The target is a CdiI immunity protein domain-containing protein.

Target sequence: MRHTLTDLARCLWGDEYGPTPACDAPWQHEESYFTELLTFAGPDEILAMLRTLCPHVVDGYLPVWVRNLAHRLLLLQCPDDPALLREAANSLYSHGPDWDDIAEELTGRADALEA

Starting nanobody, numbered sequentially along its chain: QVQLVESGGGLVQAGGSLRLSCAASGSSFVIGAMGWYRQAPGKQREVVATSYRKIAPDYADSVKGRFTISRDNDKNTVDLQMNNLKPEDTADYYCRAKEGLGPWSEESYWGQGTQVTVSS

In silico complex, binder last:
């Protein structure tokens, strides 16, 4: 059985608005296993997880560190996509001000690409 | 702990307008995103609109052009102006907010809800 990032994240952090997948195996509750899969994941899988579990950010089940890592890994693979740059900045702005300098840089990069 | 208090709900005829307000209090940190959700009888709770600190808000497709979310960061309030209301907008409306607890942590809060009923 293949485990998606989305399924594993639901086992680790839950889903307030939908059914939880079967989470019977012990490794489905290990953050290290999720993290390894995340670091090897392609852009489509990362984006599917983010849009499923954090569709409007306020709804997000993902811890701040997970969202930040996922967006960074996505942007490393897709560095010149202004929509993805803005999505990452949006996620940073939804938190407190701790990441505002980075969010401003990402927004500036998106603006430059669209100019 | 953050407390969210909604107001402005009520009964209105189709085509009418209402303004919902949500005030956040008790925060020792910065309130990040704030949003409005609704739940109609027998349906799942759905997002209506989300206000972010420094970028344009998002809206559910079903309310675009009719609803406007606005935010006062000084007062930690978020308002939802609902125009051209339809019977299908009838629901309990809930405010939700995220409080940033430093660079790595956040907490999420819900309001008690306010009822909106749109009669035909």
């Amino acid at each position: 059985m293949r485990h998606t990032l989305t399924d594993l994240a639901r086992c680790l952090w839950g889903d307030e608005y939908g059914p939880t997948p079967a989470c019977d195996a012990p490794w489905q509750h290990e953050e290290s296993y999720f993290t390894e899969l995340l670091t090897f994941a392609g852009p489509d899988e990362i984006l599917a997880m983010l849009r499923t579990l954090c569709p409007h950010v306020v709804d997000g089940y993902l811890p701040v560190w997970v969202r930040n890592l996922a967006h960074r890994l996505l942007l490393l693979q897709c560095p010149d996509d202004p929509a993805l740059l803005r999505e990452a900045a949006n996620s940073l702005y939804s938190h407190g001000p701790d990441w505002d300098d980075i969010a401003e840089e990402l927004t500036g990069r998106a603006d430059a690409l669209e100019a | 702990q953050v407390q969210l208090v909604e107001s402005g709900g009520g009964l209105v005829q189709a085509g009418g307008s209402l303004r919902l307000s949500c005030a956040a209090s008790g925060s020792s940190f910065v309130i990040g995103a704030m949003g409005w959700y609704r739940q109609a009888p027998g349906k799942q709770r759905e997002v209506v609109a989300t206000s972010y600190r420094k970028i344009a808000p998002d809206y559910a497709d079903s309310v675009k052009g009719r609803f406007t979310i606005s935010r006062d960061n000084d007062k930690n309030t978020v308002d939802l102006q609902m125009n051209n209301l339809k019977p299908e907008d009838t629901a309990d409306y809930y405010c939700r907010a995220k409080e940033g607890l430093g660079p790595w942590s956040e907490e999420s809060y819900w309001g008690q809800g306010t009822q909106v009923t749109v009669s035909s």

All structures and binding effects described here are computed predictions, not measurements.

## Round 1: Position 96

The starting nanobody is the first template. Arg96Gln replaces a CDR3 arginine that forms a salt bridge with target Glu16 and hydrogen-bonds to Tyr17 and the Val58 backbone. The binder ends up with about the same predicted affinity, and the template stands. Glutamine keeps only the backbone bond and packing at Val58, suggesting that the salt bridge is dispensable.

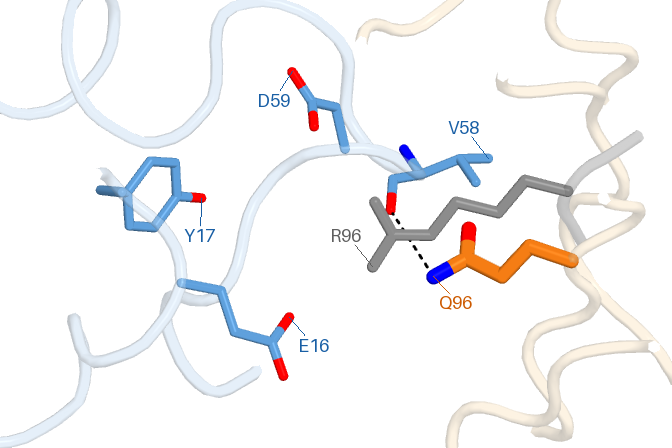
Arg96Gln, with the old side chain gray, the new one orange, and target Glu16, Tyr17, Val58 and Asp59 blue. Here and below, any dashes link polar atoms that lie close in one sampled model; the text goes by what most predictions agree on, which may be fewer bonds.

## Round 2: Positions 54, 55, 98 and 102

Lys54Arg, Ile55Arg, Lys98Ile and Gly102Asp come together. Lys54 pairs with target Asp100 and Glu104, Ile55 rests on Asn90 and Tyr93, Lys98 hydrogen-bonds to the Val57 backbone, and Gly102 to His95. The combination is predicted to hurt binding and is dropped. No reliable bound arrangement emerges, and no single change can be blamed.

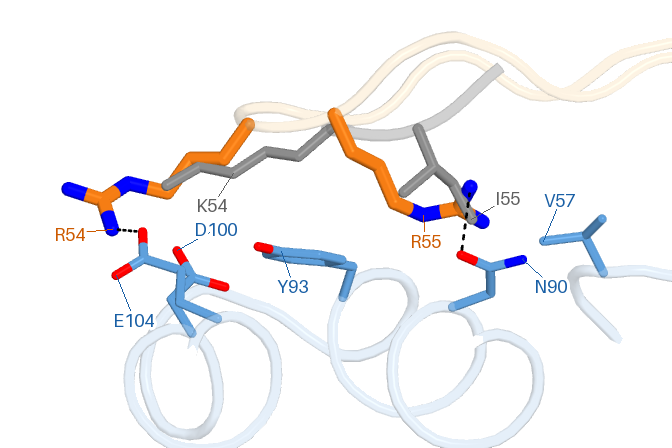
Lys54Arg and Ile55Arg beside target Asn90, Tyr93, Asp100 and Glu104.

## Round 3: Position 52

Tyr52Phe alters a CDR2 tyrosine that hydrogen-bonds to the backbone of target His56 and lies against Ser94. The variant shows essentially no change in computed affinity and is not kept. Phenylalanine contacts target Val57 and Ser94 without the hydrogen bond, so the hydroxyl appears to contribute little.

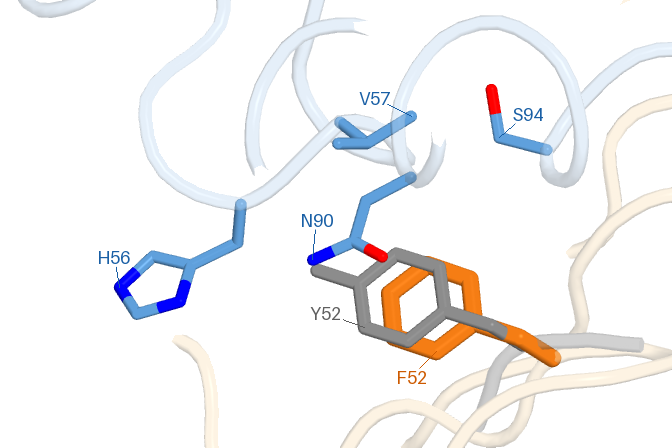
Tyr52Phe beside target His56, Val57, Asn90 and Ser94.

## Round 4: Positions 33, 53, 55 and 105

The changes are Ala33Pro, Arg53Tyr, Ile55Leu and Ser105Gly. Ala33 shares a backbone hydrogen bond with target Ser94, Arg53 pairs with Asp100, Ile55 meets Asn90 and Tyr93, and Ser105 grazes Val64 and His95. So changed, the binder is expected to bind about as strongly, and the template stands.

Proline, having no amide hydrogen, loses the Ser94 bond. Leu55 keeps only target Asn90, and Gly105 makes no steady contact. Tyr53 still covers target Gly96 and Pro97 and hydrogen-bonds to Asp100, perhaps standing in for arginine, although a shift in the binder's placement clouds the comparison.

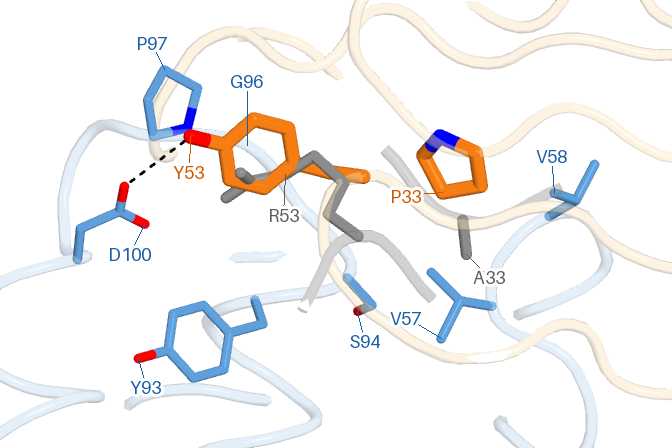
Arg53Tyr and Ala33Pro with target Val58, Tyr93, Ser94, Pro97 and Asp100.

## Round 5: Position 103

Pro103Tyr replaces a CDR3 proline lying against target Asp98 and Trp99. Predicted binding ends up much as before, so proline stays. Tyrosine contacts both residues and hydrogen-bonds to them through its backbone, but the loss of binder Ala33's bond to target Ser94 may offset any benefit.

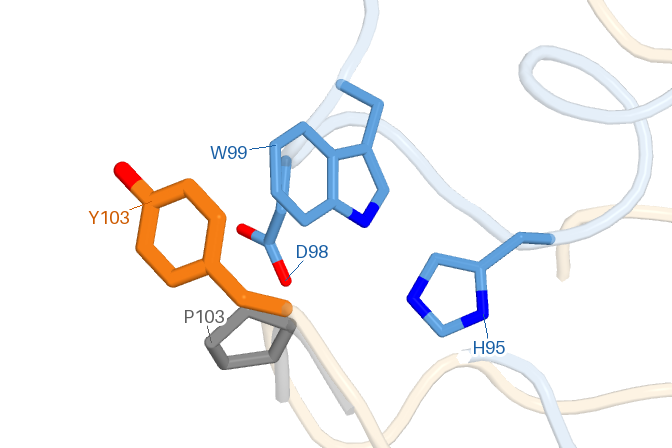
Pro103Tyr beside target His95, Asp98 and Trp99.

## Round 6: Position 56

Ala56Tyr enlarges a CDR2 residue that has no lasting contact with the target. The change helps predicted binding and enters the template. Tyrosine makes no steady contact either, so its own interactions do not explain the gain. The effect may be indirect, since binder Arg96 now packs against target Asp59, and binder Trp104 against target Trp65.

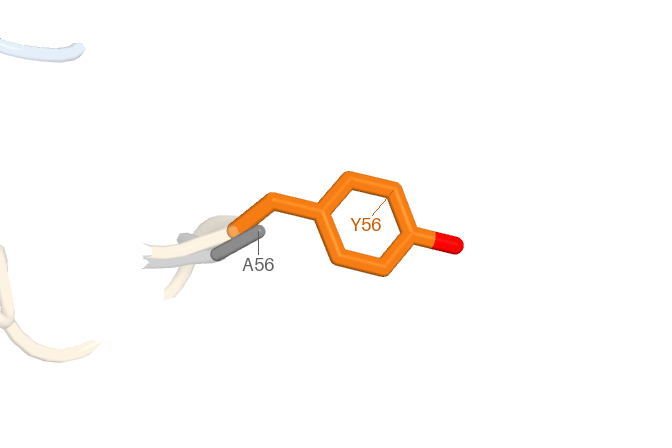
Ala56Tyr, with no target residue near enough to be drawn.

## Round 7: Position 52

Tyr52Ala removes a ring that, in this template, rests on target Val57 and Asn90. The variant shows a gain in computed affinity and becomes the template. Alanine touches target Val57 and Ser94, while binder Ala33 gains packing with Val57 but loses its Ser94 hydrogen bond. A smaller side chain may let the neighboring surfaces settle together.

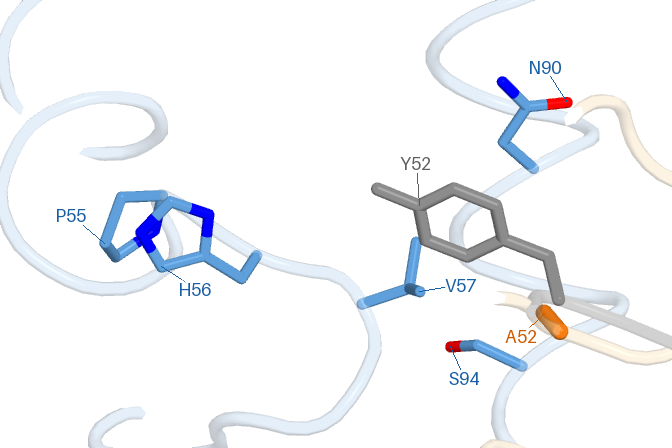
Tyr52Ala beside target His56, Val57, Asn90 and Ser94.

## Round 8: Positions 51, 52, 99 and 103

Ser51Ile, Ala52His, Glu99His and Pro103Asn are combined. Ser51 and Glu99 only brush target Val57 and His95 respectively, while Ala52 meets Val57 and Ser94, and Pro103 meets Asp98 and Trp99. With these changes the binder is predicted to bind far less strongly, and the template stands. The complex cannot be modelled confidently. Renewed bulk at position 52 is one possible cause among several.

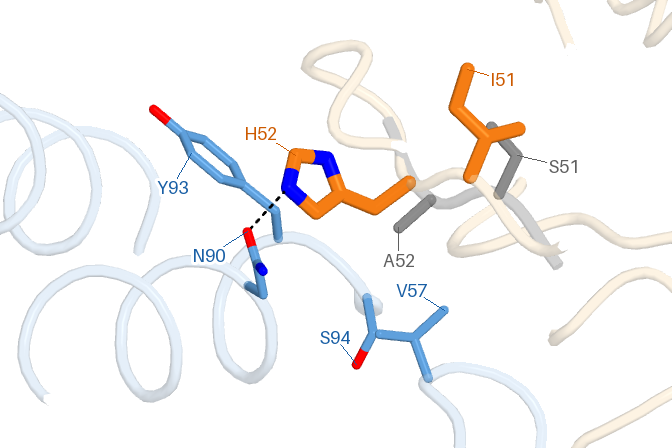
Ala52His and Ser51Ile with target Val57, Asn90, Tyr93 and Ser94.

## Round 9: Positions 33, 53, 98 and 100

The changes are Ala33Leu, Arg53Gln, Lys98Arg and Gly100Thr. Ala33 and Lys98 both engage target Val57, Val58 and Ser94, Arg53 holds Asp100 and the Tyr93 and Gly96 backbones, and Gly100 bonds to His95. Predicted binding ends up far worse, and none is kept.

Gln53 merely grazes target Tyr93, Leu33 retains only Val58, and Arg98 makes hydrogen bonds but loses its packing. Thr100 still engages target His95. The losses at 53 and 33 plausibly matter, though neither change is tested alone.

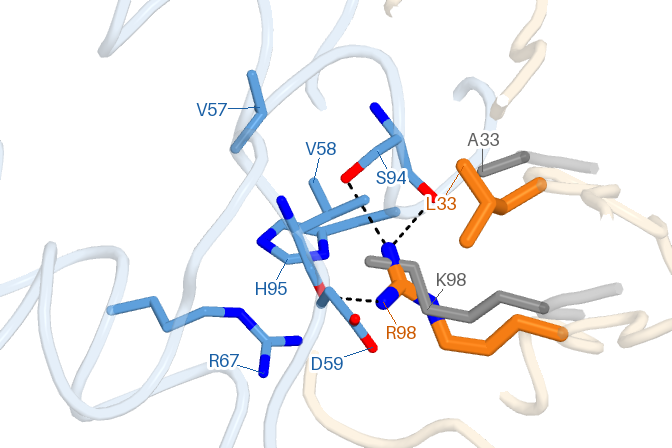
Lys98Arg and Ala33Leu with target Val57, Val58, Arg67 and Ser94.

## Round 10: Position 32

Gly32Gln adds a side chain where CDR1 skims target Tyr93 through Gly96. The change badly hurts predicted binding and is discarded. No dependable complex results, but glycine may be needed for close approach or for a backbone conformation that other residues disfavor.

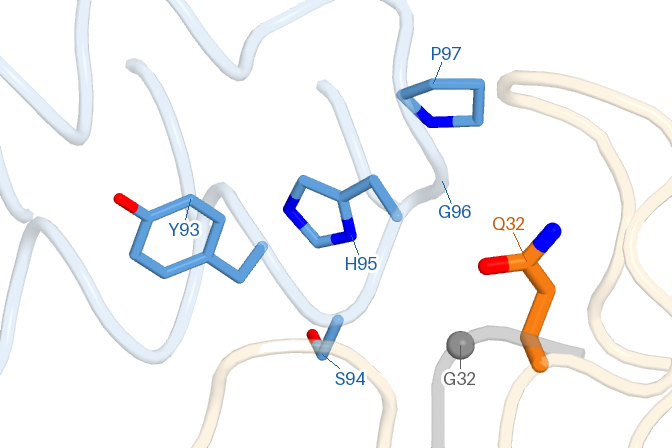
Gly32Gln beside target Tyr93 through Pro97.

## Round 11: Position 51

Ser51Pro replaces a CDR2 serine in marginal contact with target Val57. The variant shows a loss in computed affinity, so serine stays. Proline's contact is equally faint, but binder Lys98 and Glu106 lose packing against target Val58 and His95 respectively. The constrained backbone may disturb how the binder sits.

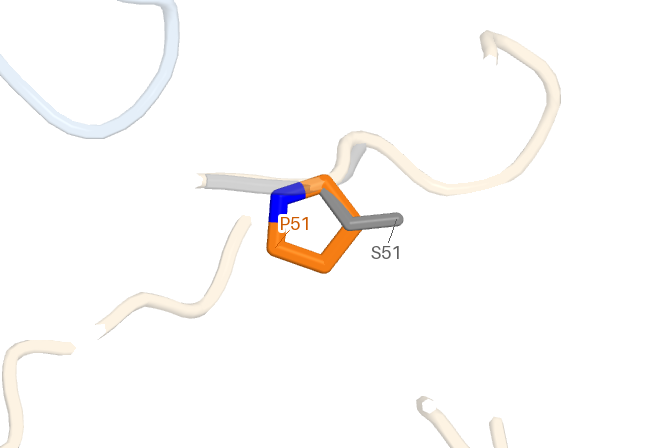
Ser51Pro, with no target residue near enough to be drawn.

## Round 12: Position 103

Pro103Asp puts a carboxylate where proline meets target Asp98 and Trp99. So changed, the binder is expected to bind much less strongly, and the template stands. Aspartate holds no steady contact. Since uncharged tyrosine is tolerated here, repulsion from target Asp98 is a likelier cause than the loss of proline's rigidity.

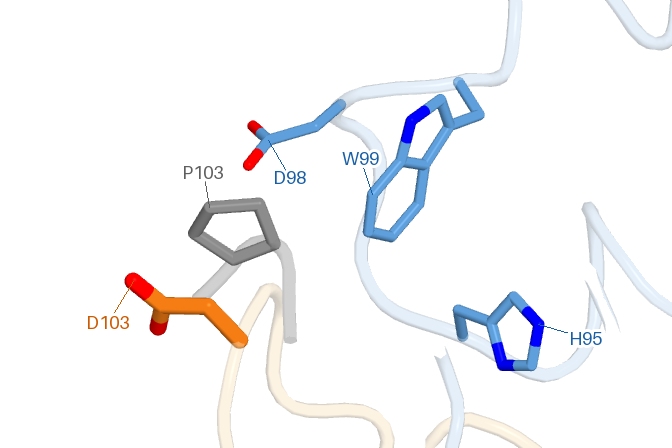
Pro103Asp beside target His95, Asp98 and Trp99.

## Round 13: Positions 55, 105, 106 and 108

Ile55Arg, Ser105Arg, Glu106Asp and Ser108Ala come together. Ile55 lies against target Val57, Asn90 and Tyr93, Glu106 bonds to Arg67 and His95 and touches Val64, and both serines make only glancing contact. The binder ends up with better predicted binding, and all four changes enter the template.

Arg55 forms a salt bridge with target Glu104, hydrogen-bonds to Tyr93 and reaches Thr107. Arg105 lies on target Tyr61, Asp106 preserves both polar interactions, and Ala108 remains peripheral. Binder Tyr56 now packs against target Arg86 and Asn90. Better charge complementarity may contribute, but the credit belongs to the set, especially as Ile55Arg also appears in round 2's unfavorable combination.

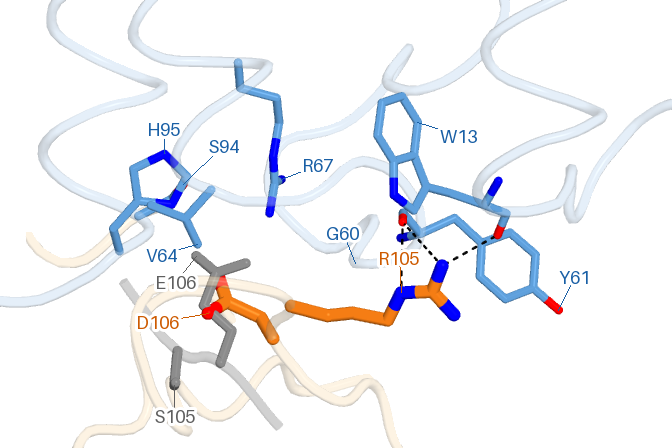
Glu106Asp and Ser105Arg with target Tyr61, Val64, Arg67 and His95.

## Round 14: Position 32

Gly32Tyr places a ring where glycine lightly touches target Tyr93 and Ser94. The change severely hurts predicted binding and is dropped. As with glutamine, no reliable complex emerges, which strengthens the inference that this position cannot accommodate a large side chain.

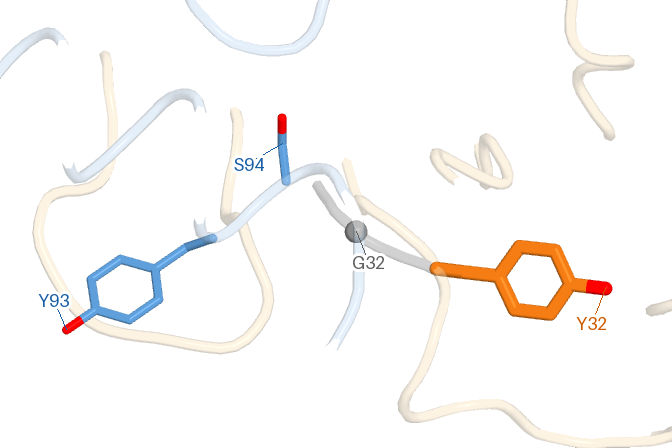
Gly32Tyr beside target Tyr93 and Ser94.

## Round 15: Position 104

Trp104Leu alters a CDR3 residue sharing a backbone hydrogen bond with target Val64. The variant shows about the same computed affinity, and tryptophan stays. Leucine only brushes target Val64 and Trp65, so neither the indole nor that bond appears essential.

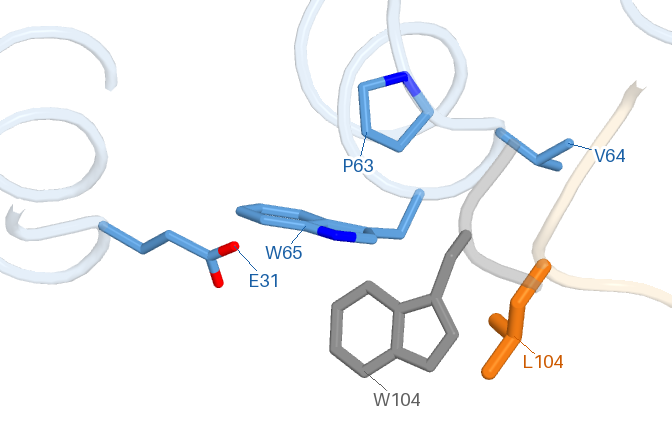
Trp104Leu beside target Pro63, Val64 and Trp65.

## Round 16: Position 56

Tyr56Gly replaces a tyrosine that now packs against and hydrogen-bonds to target Arg86 and Asn90. Predicted binding ends up far worse, and the template stands. Glycine scarcely reaches Asn90, and binder Arg55 loses its bonds to target Tyr93 and Glu104. The ring probably both grips the target helix and helps position its neighbor.

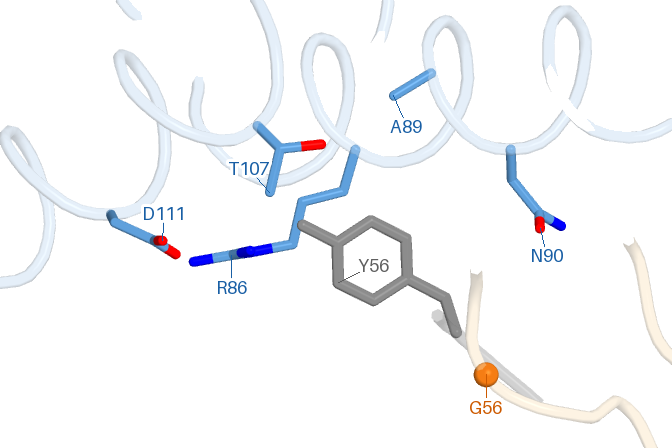
Tyr56Gly beside target Arg86, Ala89, Asn90 and Thr107.

## What the target favors

The best design carries Tyr52Ala, Ile55Arg, Ala56Tyr, Ser105Arg, Glu106Asp and Ser108Ala. It is predicted to bind far better than the starting nanobody, with moderate confidence in the modelled interface.

Final sequence: QVQLVESGGGLVQAGGSLRLSCAASGSSFVIGAMGWYRQAPGKQREVVATSARKRYPDYADSVKGRFTISRDNDKNTVDLQMNNLKPEDTADYYCRAKEGLGPWRDEAYWGQGTQVTVSS

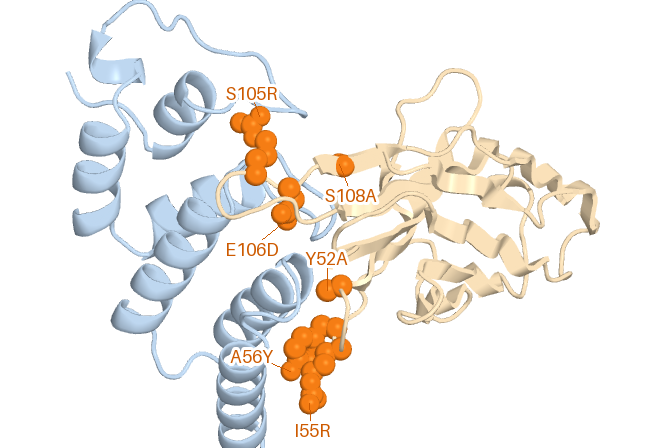
The final complex, with the target pale blue, the binder pale orange, and side chains that differ from the start as orange spheres.

The predictions favor a basic CDR2, with Arg53, Lys54 and Arg55 facing target Asp100 and Glu104, followed by Tyr56 against target Arg86 and Asn90. Alanines at binder positions 33 and 52 suit the surface around target Val57, Val58 and Ser94, where binder Tyr37, Thr50, Arg96 and Lys98 add packing. In CDR3, an acidic residue at 106 complements target Arg67 and His95, and Arg105 covers target Tyr61. Binder positions 96, 103 and 104 allow some variation.

The predictions argue against bulk in place of the binder's Gly32, proline at 51, negative charge at 103, and stripping the side chain from Tyr56.